Nanobody Variants Against a Vibrio HEPN Domain-Containing Protein

The target is the HEPN domain-containing protein from Vibrio, possibly one domain of a longer chain: MITPLELLEHSQALYAQPDKNEVVLRNVARNSYYALFHKLGECQGLPNLETKKKDFGSHEVLIQRLRKSDNESYREWGLELSKLKLKRTKADYNLSRRFSDDDARKSIKVTQKIFEAMSSSRQEGIDEQENTNVLFDGCDQTKDESIKPCQPQLKVVK

The starting nanobody, numbered like the target in simple order along the chain: QVKLEESGGGSVQTGGSLRLTCAASGRTSSFYPMGWFRQAPGKEREFVSGISFLGSNIGYADSVKGRFTISRDNAKNTVDLQMNSLKPEDTAIYYCAAQDFPYPLDDIEKYDYWGQGTQVTVSS

Co-folded model of the target and the binder:
Amino acid sequence: MITPLELLEHSQALYAQPDKNEVVLRNVARNSYYALFHKLGECQGLPNLETKKKDFGSHEVLIQRLRKSDNESYREWGLELSKLKLKRTKADYNLSRRFSDDDARKSIKVTQKIFEAMSSSRQEGIDEQENTNVLFDGCDQTKDESIKPCQPQLKVVK
Amino acid sequence: QVKLEESGGGSVQTGGSLRLTCAASGRTSSFYPMGWFRQAPGKEREFVSGISFLGSNIGYADSVKGRFTISRDNAKNTVDLQMNSLKPEDTAIYYCAAQDFPYPLDDIEKYDYWGQGTQVTVSS
């Protein structure tokens, strides 16, 4: 049994190798992406996607749920996860394109920043940012309950 | 900013033991590798030991392998160096250091944060 943080530390260990070659750099990007994917899978309160016949893979489903969240941090993290997914795709499939040290380093950097943000919020209660109902101070149910909770399937008009 | 404070230095006789502690503060994350370096009189600062955040990557200088043990307590935000079977040649100022990105543990040029140092003296 392993944790997302152990995946990140393995990616870091790969990058710390002396004389790392491009195969190692591509593996850094892969491991960083999967560390972040699994870490963000721990997020609570993600909206459900409307049931679609579209066959989104589990990775894209997570990205879309993050991007549709009421939590601003989750939306930003979903964007970063999607960018890292593209970098991992480059590492996996674009074998004839150069994959640089900087590509690998940035993959680690983004992943570390998000792990740090999630760890800090858990210790300081920042993970409860979405439960800080205060973000909807003017729309709290205690004052106006007639508005239905936001559901992914709620209709949108316009 | 990051502040590193060493403690636990002192004088012991050959064969003795000391435990150094480095307390880190002012950081929002403890994902950085940390390490210990030492500088004896008239010599250059040299790598002693380093440890990654989860301890899955640990390094020791050959001169201390088997005698020194590095460990990390992320709840306390500390890194310890247990030094056993001390020899006079271990006499030095010991420095705690940290990187801001996971570079090789023994690459002194990649450590951006340094403590003030603590003296260890091993008498014969």

Every structure and every outcome here is a computational prediction; no binding has been measured in the laboratory.

1. What happens if proline 102 to tyrosine is the only change? Pro102 sits in the nanobody's third binding loop, CDR3, and packs against the target's Gln12 and Ile108. The starting nanobody serves as the baseline. The variant comes out behind in the prediction, so the baseline stays. The model finds no reliable placement for Tyr102, so there are no new contacts to read. A plausible reason is size: a small, compact proline fits here, and a large ring may not.

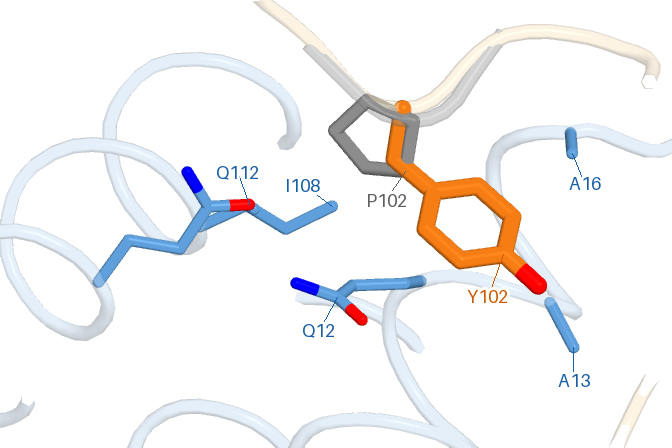
Proline 102 to tyrosine, with the variant laid onto the earlier design's pose: old side chain gray, new one orange, and target residues including Gln12, Ala13 and Ile108 blue. These views use one predicted model apiece and draw its polar contacts as dashes; the text counts only contacts that most of the models share.

2. Can a long, charged side chain replace a short one in CDR2? The change is serine 52 to arginine. Ser52 packs on the target's Glu9 and hydrogen-bonds to it. The variant is predicted to be harmless, roughly level with the baseline, which is kept. The pose shifts, and Arg52 only grazes Glu9, Ala13 and Ala16. Perhaps a positive charge near the negative Glu9 makes up for the lost hydrogen bond, though such light contacts are thin evidence.

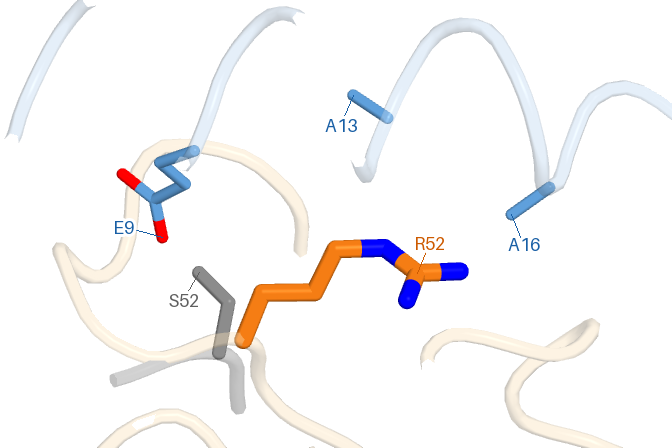
Serine 52 to arginine, with the target's Glu9, Ala13 and Ala16.

3. How much does the ring at position 101 matter? Here phenylalanine 101 to arginine is tried. In the baseline, this CDR3 residue lies across the target's Tyr15, Arg105, Ile108 and Lys109. The variant is expected to be a weaker binder, and the baseline stands. Arg101 has no trustworthy position in the model. The likely cost is the loss of a broad, greasy aromatic surface, replaced by a charged chain among residues that include two positive ones.

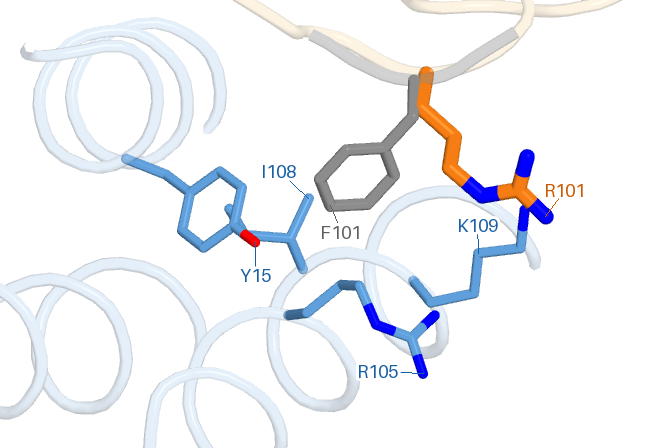
Phenylalanine 101 to arginine, with the variant laid onto the earlier design's pose, beside the target's Tyr15, Arg105, Ile108 and Lys109.

4. What about a residue with no steady contact at all? The change is aspartate 100 to serine, in CDR3 next to Phe101. Asp100 has no lasting partner on the target. As far as the prediction can tell, the swap makes no real difference, and the baseline is unchanged. The pose moves a little and Ser100 comes just within reach of Gln112. Since the old side chain does little at the interface, there is probably little to lose.

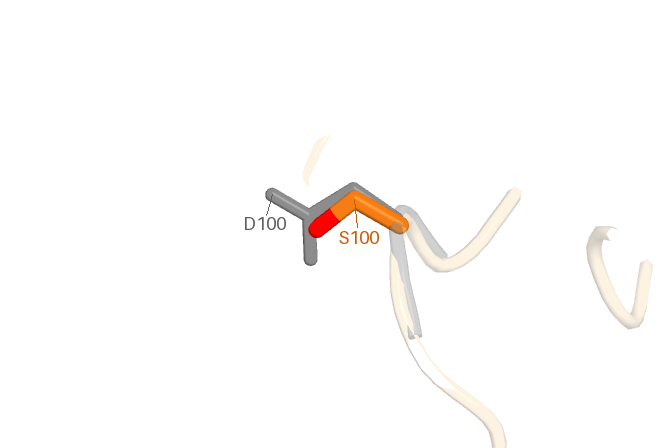
Aspartate 100 to serine, a close-up in which no target residue is near enough to be drawn.

5. Can three modest changes be made together? Serine 52 to threonine and glycine 55 to serine alter CDR2, while tyrosine 103 to leucine alters CDR3. Ser52 packs on and hydrogen-bonds to the target's Glu9, Gly55 lightly touches the same glutamate, and Tyr103 packs on Tyr15. Together they are predicted to destabilize the complex, so none is carried forward. None of the three new residues is placed with confidence. Leucine lacks the aromatic ring that faces Tyr15, which may contribute, but the trial cannot say which change does the harm.

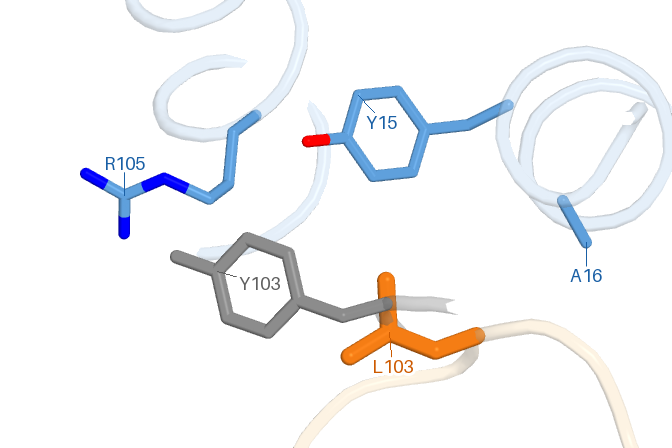
Tyrosine 103 to leucine, with the target's Tyr15, Ala16 and Arg105.

6. What does CDR1 need where it meets the target? The question is put by phenylalanine 31 to glutamate. Phe31 packs against the target's Leu5, Phe115 and Glu116. The modelled interaction gets weaker, and the baseline keeps its phenylalanine. No dependable pose emerges for Glu31. The chemistry offers a simple inference: a negative side chain is a poor match for greasy Leu5 and Phe115, and worse beside the negative Glu116.

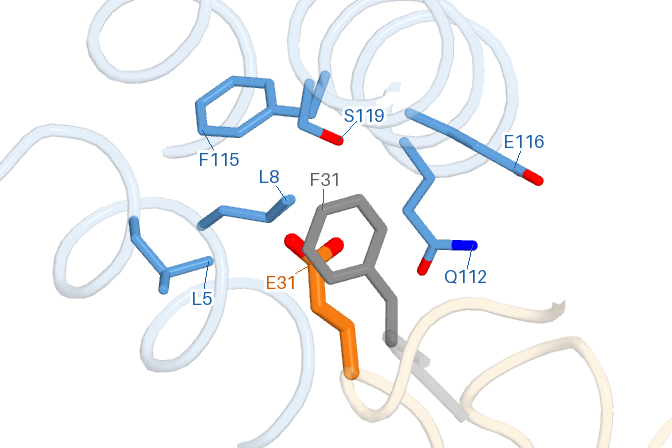
Phenylalanine 31 to glutamate, near the target's Leu5, Leu8, Phe115 and Glu116.

7. Can an idle position be put to work? The change is leucine 105 to tyrosine, late in CDR3. Leu105 has no steady contact with the target. The variant comes out ahead in the prediction and becomes the new baseline. The pose shifts, Tyr105 now packs on the target's Ala16, and Phe31 in CDR1 adds Leu8 to its contacts. The larger aromatic side chain probably helps by covering a surface that leucine leaves bare.

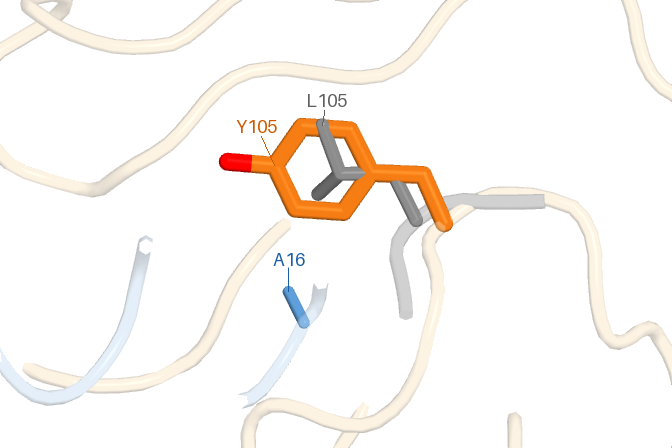
Leucine 105 to tyrosine, with the old binder laid onto the new pose, beside the target's Ala16.

8. Does a ring also suit the end of CDR2? Now the change is asparagine 57 to tyrosine. Asn57 packs only on the target's Ala13. The variant is predicted to stabilize the complex by a wide margin, and it is adopted as the baseline. Tyr57 packs on Glu9, His10 and Ala13 and hydrogen-bonds to His10. As the pose shifts, the backbones of Gly55 and Ser56 gain hydrogen bonds to Glu9, while Phe53 gives up its own and Phe31 leaves Leu8. The likely advantage is that tyrosine joins a broad ring to a polar group, so it can pack and hydrogen-bond at once.

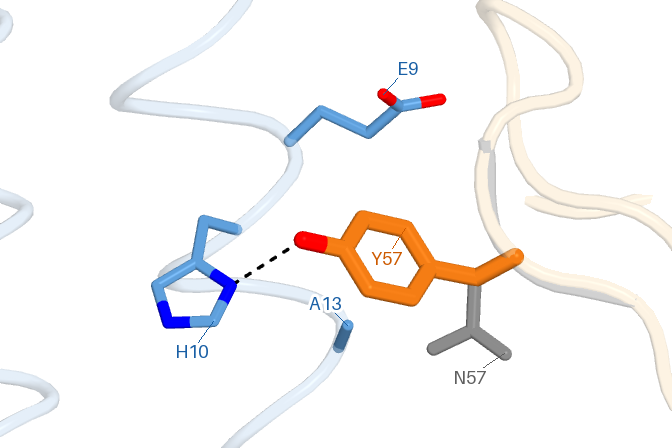
Asparagine 57 to tyrosine, with the old binder laid onto the new pose, beside the target's Glu9, His10 and Ala13.

9. If two large aromatics have been welcome, are three more? Serine 56 to tyrosine, tyrosine 103 to tryptophan and proline 104 to tryptophan are made together. Ser56 hydrogen-bonds to the target's Glu9 through both backbone and side chain, Tyr103 packs on Tyr15 and hydrogen-bonds to Arg105, and Pro104 packs on Ala16. The combination is predicted to be harmful, and strongly so; the baseline stays. All three new side chains lack a confident placement. Too much bulk in a close-fitting region is a reasonable guess, but the changes cannot be judged separately.

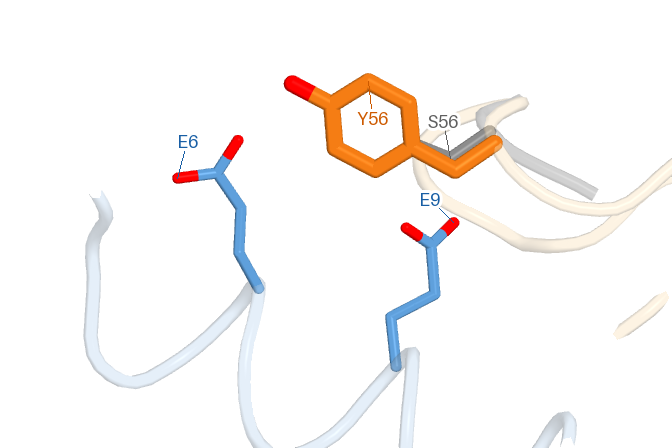
Serine 56 to tyrosine, with the variant laid onto the earlier design's pose, near the target's Glu6 and Glu9.

10. Can new polar contacts pay for lost rings? This variant combines glycine 55 to asparagine, tyrosine 57 to isoleucine and phenylalanine 101 to glutamine. Gly55 offers a backbone hydrogen bond to the target's Glu9, Tyr57 packs on Glu9, His10 and Ala13 and hydrogen-bonds to His10, and Phe101 covers Tyr15, Arg105, Ile108 and Lys109. The variant is expected to be a weaker binder, and the baseline holds. The nanobody adopts a different pose: Asn55 has no steady contact, Ile57 packs on Glu9, Gln12 and Ala13, and Gln101 hydrogen-bonds to Arg105 and Lys109 while packing only on Lys109. Perhaps those new hydrogen bonds do not repay the lost aromatic packing, though three changes are mixed here.

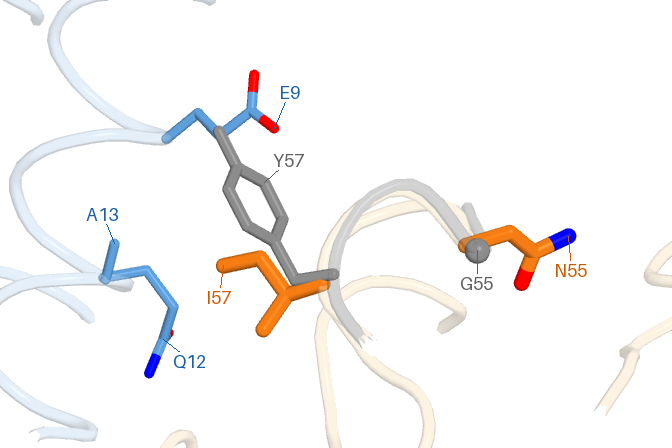
Tyrosine 57 to isoleucine and glycine 55 to asparagine, with the old binder laid onto the new pose, beside the target's Glu9, Gln12 and Ala13.

11. Would a larger greasy residue do better than proline at position 104? The single change is proline 104 to leucine. In the baseline Pro104 packs on the target's Ala16. The modelled interaction gets much weaker, and proline is retained. The model cannot settle on a position for Leu104. Both residues are nonpolar, so greasiness alone is unlikely to explain the loss; proline's compact, rigid shape may be what matters.

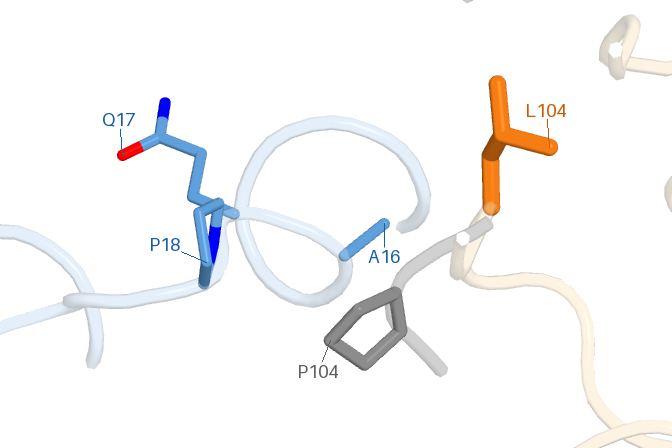
Proline 104 to leucine, with the variant laid onto the earlier design's pose, near the target's Ala16, Gln17 and Pro18.

12. What if charges replace the CDR3 rings? Phenylalanine 101 to glutamate and tyrosine 103 to arginine come with serine 56 to alanine in CDR2. Phe101 packs on the target's Tyr15, Arg105, Ile108 and Lys109; Tyr103 packs on Tyr15 and hydrogen-bonds to Arg105; Ser56 hydrogen-bonds to Glu9 through backbone and side chain. The trio falls far behind in the prediction, leaving the baseline in place. None of the new residues has a reliable pose. Even a negative charge near Arg105 and Lys109 brings no visible benefit, perhaps because two aromatic surfaces vanish together, but the blame cannot be divided.

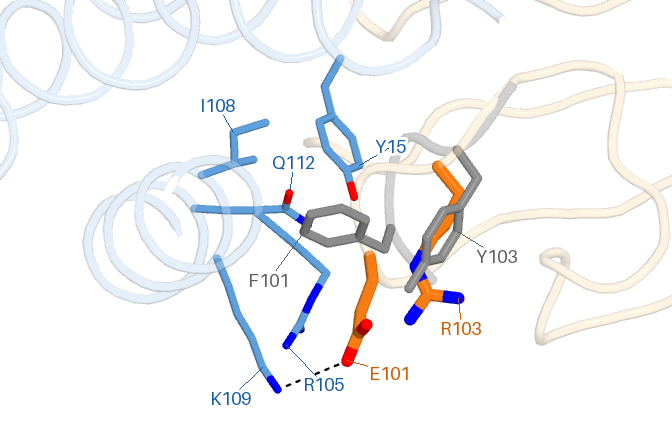
Phenylalanine 101 to glutamate and tyrosine 103 to arginine, near the target's Tyr15, Arg105, Ile108 and Lys109.

13. What can CDR1 and CDR2 do together? Phenylalanine 31 to tyrosine and tyrosine 32 to histidine are paired with serine 56 to arginine. Phe31 packs on the target's Leu5, Phe115 and Glu116, with a backbone hydrogen bond to Gln12; Tyr32 merely brushes Gln112; Ser56 hydrogen-bonds to Glu9 by backbone and side chain. The variant is expected to be a stronger binder, and all three changes enter the baseline. After a shift in pose, Tyr31 keeps its predecessor's contacts and adds a hydrogen bond to Ser119. His32 lightly meets Glu116. Arg56 packs on Glu6 and Glu9, forms salt bridges with both, and keeps the backbone hydrogen bond to Glu9. Opposite charges at position 56 are an appealing explanation, yet the three contributions are not separated.

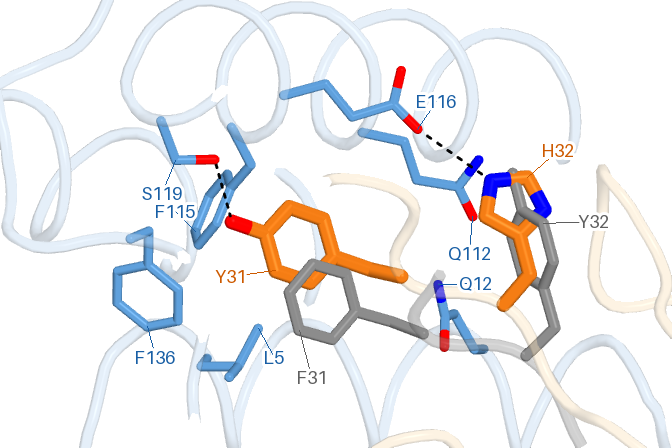
Phenylalanine 31 to tyrosine and tyrosine 32 to histidine, with target residues including Leu5, Gln12, Phe115, Glu116 and Ser119.

14. How does the interface respond to one change in each loop? Serine 29 to glycine, glycine 55 to phenylalanine and tyrosine 103 to asparagine are combined. Ser29 lightly touches the target's Glu116 and Ser120, Gly55 makes a backbone hydrogen bond to Glu9, and Tyr103 packs on Tyr15. The result is predicted to destabilize the complex severely, and the baseline is untouched. The pose shifts; Gly29 just reaches Glu116, Phe55 just reaches Glu9, and Asn103 has only faint contact with Tyr15 and Ala16. Arg56 also loses its backbone hydrogen bond to Glu9. Asparagine's lack of a ring may weaken the packing on Tyr15, but the share due to each change is unknown.

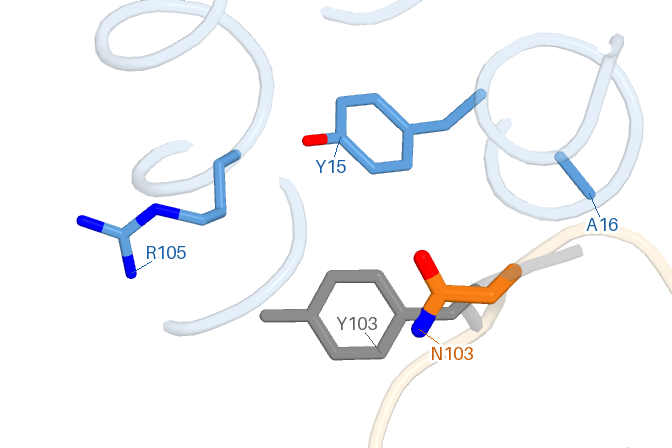
Tyrosine 103 to asparagine, with the target's Tyr15, Ala16 and Arg105.

15. Do small alterations around Glu9 leave room for a charge in CDR3? Serine 52 to isoleucine and glycine 55 to alanine join proline 102 to glutamate. Ser52 packs on and hydrogen-bonds to the target's Glu9, Gly55 reaches Glu9 with a backbone hydrogen bond, and Pro102 packs on Gln12 and Ile108. The set is predicted to be very harmful, so the baseline remains. No new residue can be placed confidently. Isoleucine's side chain cannot hydrogen-bond to Glu9, which could be part of the cost, although the three effects stay entangled.

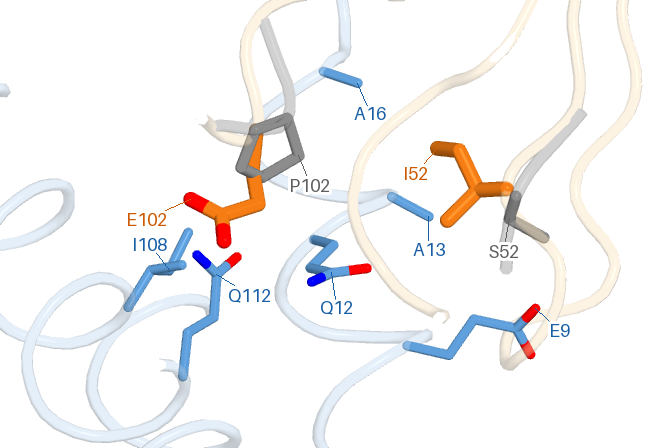
Proline 102 to glutamate and serine 52 to isoleucine, with the variant laid onto the earlier design's pose, near the target's Glu9, Gln12 and Ile108.

16. Does one extra methyl group at the edge of CDR1 matter? The change is serine 29 to threonine. Ser29 has only slight contact with the target's Glu116 and Ser120. In the prediction the variant neither gains nor loses appreciably, and the baseline keeps its serine. Thr29 has no steady contact, but the pose shifts and Phe53 in CDR2 now packs on Leu8, Glu9 and Gln12. Those added contacts do not translate into a predicted advantage, and the contacts alone do not explain why.

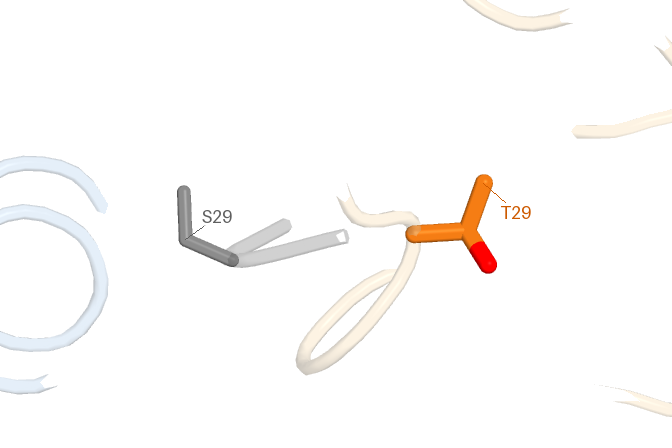
Serine 29 to threonine, with the old binder laid onto the new pose, where no target residue is near enough to be drawn.

17. Is any aromatic ring good enough at position 57? The test is tyrosine 57 to histidine. Tyr57 packs on the target's Glu9, His10 and Ala13 and hydrogen-bonds to His10. The variant comes out behind in the prediction, and tyrosine stays in the baseline. In a shifted pose, His57 still packs on Glu9 and Ala13 but loses both its packing on His10 and the hydrogen bond. Histidine's smaller ring probably reaches less of this surface.

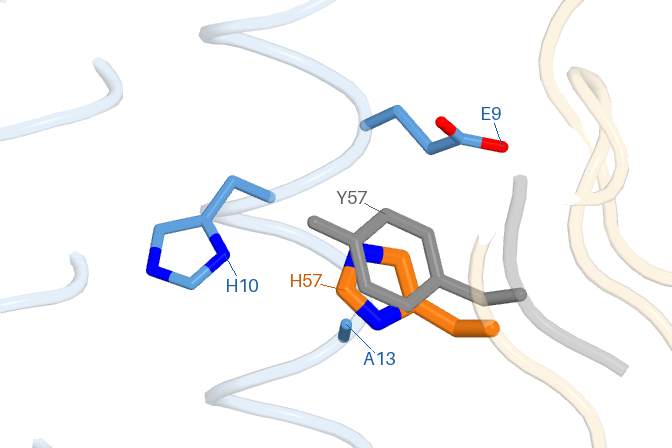
Tyrosine 57 to histidine, with the target's Glu9, His10 and Ala13.

18. Can the arginine at position 56 be traded for a ring if another arginine is added nearby? Arginine 56 to tyrosine is combined with serine 30 to arginine and glycine 55 to leucine. Arg56 packs on the target's Glu6 and Glu9, with salt bridges to both and a backbone hydrogen bond to Glu9; Ser30 grazes Glu116; Gly55 has its backbone hydrogen bond to Glu9. The modelled interaction gets far weaker, and the baseline is kept. None of the replacements has a confident position. Tyrosine cannot supply the positive charge that faces two glutamates, a likely part of the loss, but the other two changes may share it.

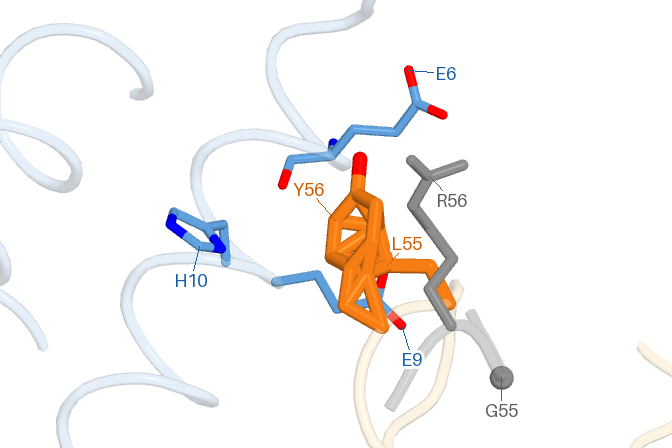
Arginine 56 to tyrosine and glycine 55 to leucine, with the variant laid onto the earlier design's pose, near the target's Glu6, Glu9 and His10.

The last baseline is the overall best, predicted to be a far stronger binder than the starting nanobody. It carries Tyr31, His32, Arg56, Tyr57 and Tyr105: QVKLEESGGGSVQTGGSLRLTCAASGRTSSYHPMGWFRQAPGKEREFVSGISFLGRYIGYADSVKGRFTISRDNAKNTVDLQMNSLKPEDTAIYYCAAQDFPYPYDDIEKYDYWGQGTQVTVSS

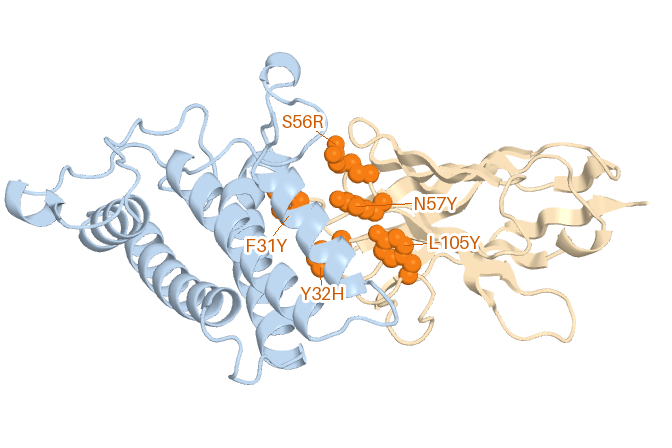
The whole final complex, with the target pale blue, the binder pale orange, and the side chains that differ from the start shown as orange spheres.

What, then, does this target want from a binder? The predictions favor aromatic side chains at several points. Tyrosine at 57 has the clearest support: it far outdoes asparagine, and histidine falls short when tried alone. Tyrosine at 105 is also favored on its own, over Ala16. Position 101 calls for phenylalanine against Tyr15, Arg105, Ile108 and Lys109; arginine alone is worse, and the groups containing glutamine or glutamate also lose. Tyrosine at 103 looks worth keeping over Tyr15, though its replacements are tried only in groups.

At position 31, an aromatic residue suits Leu5 and Phe115, and glutamate is best avoided. Tyrosine there belongs to a successful group, so its own advantage over phenylalanine is unproven. The same doubt covers Arg56, whose positive charge nevertheless makes good sense opposite Glu6 and Glu9.

Small and compact residues matter too. The predictions favor proline at 102 and 104, where single swaps to tyrosine and leucine respectively do harm. Glycine at 55 seems prudent, since every group that replaces it loses, but no trial isolates it. Serine at 52 meets Glu9 well, yet arginine alone is tolerated. Phe53 and Leu54 both pack on Leu5, but neither is ever varied, so their importance is only suggested by contact. Positions 29 and 100 tolerate the single changes tried, and look like places of lesser consequence. The broad advice is to keep the aromatic surfaces, place positive charge toward the two glutamates, and avoid adding bulk at the prolines.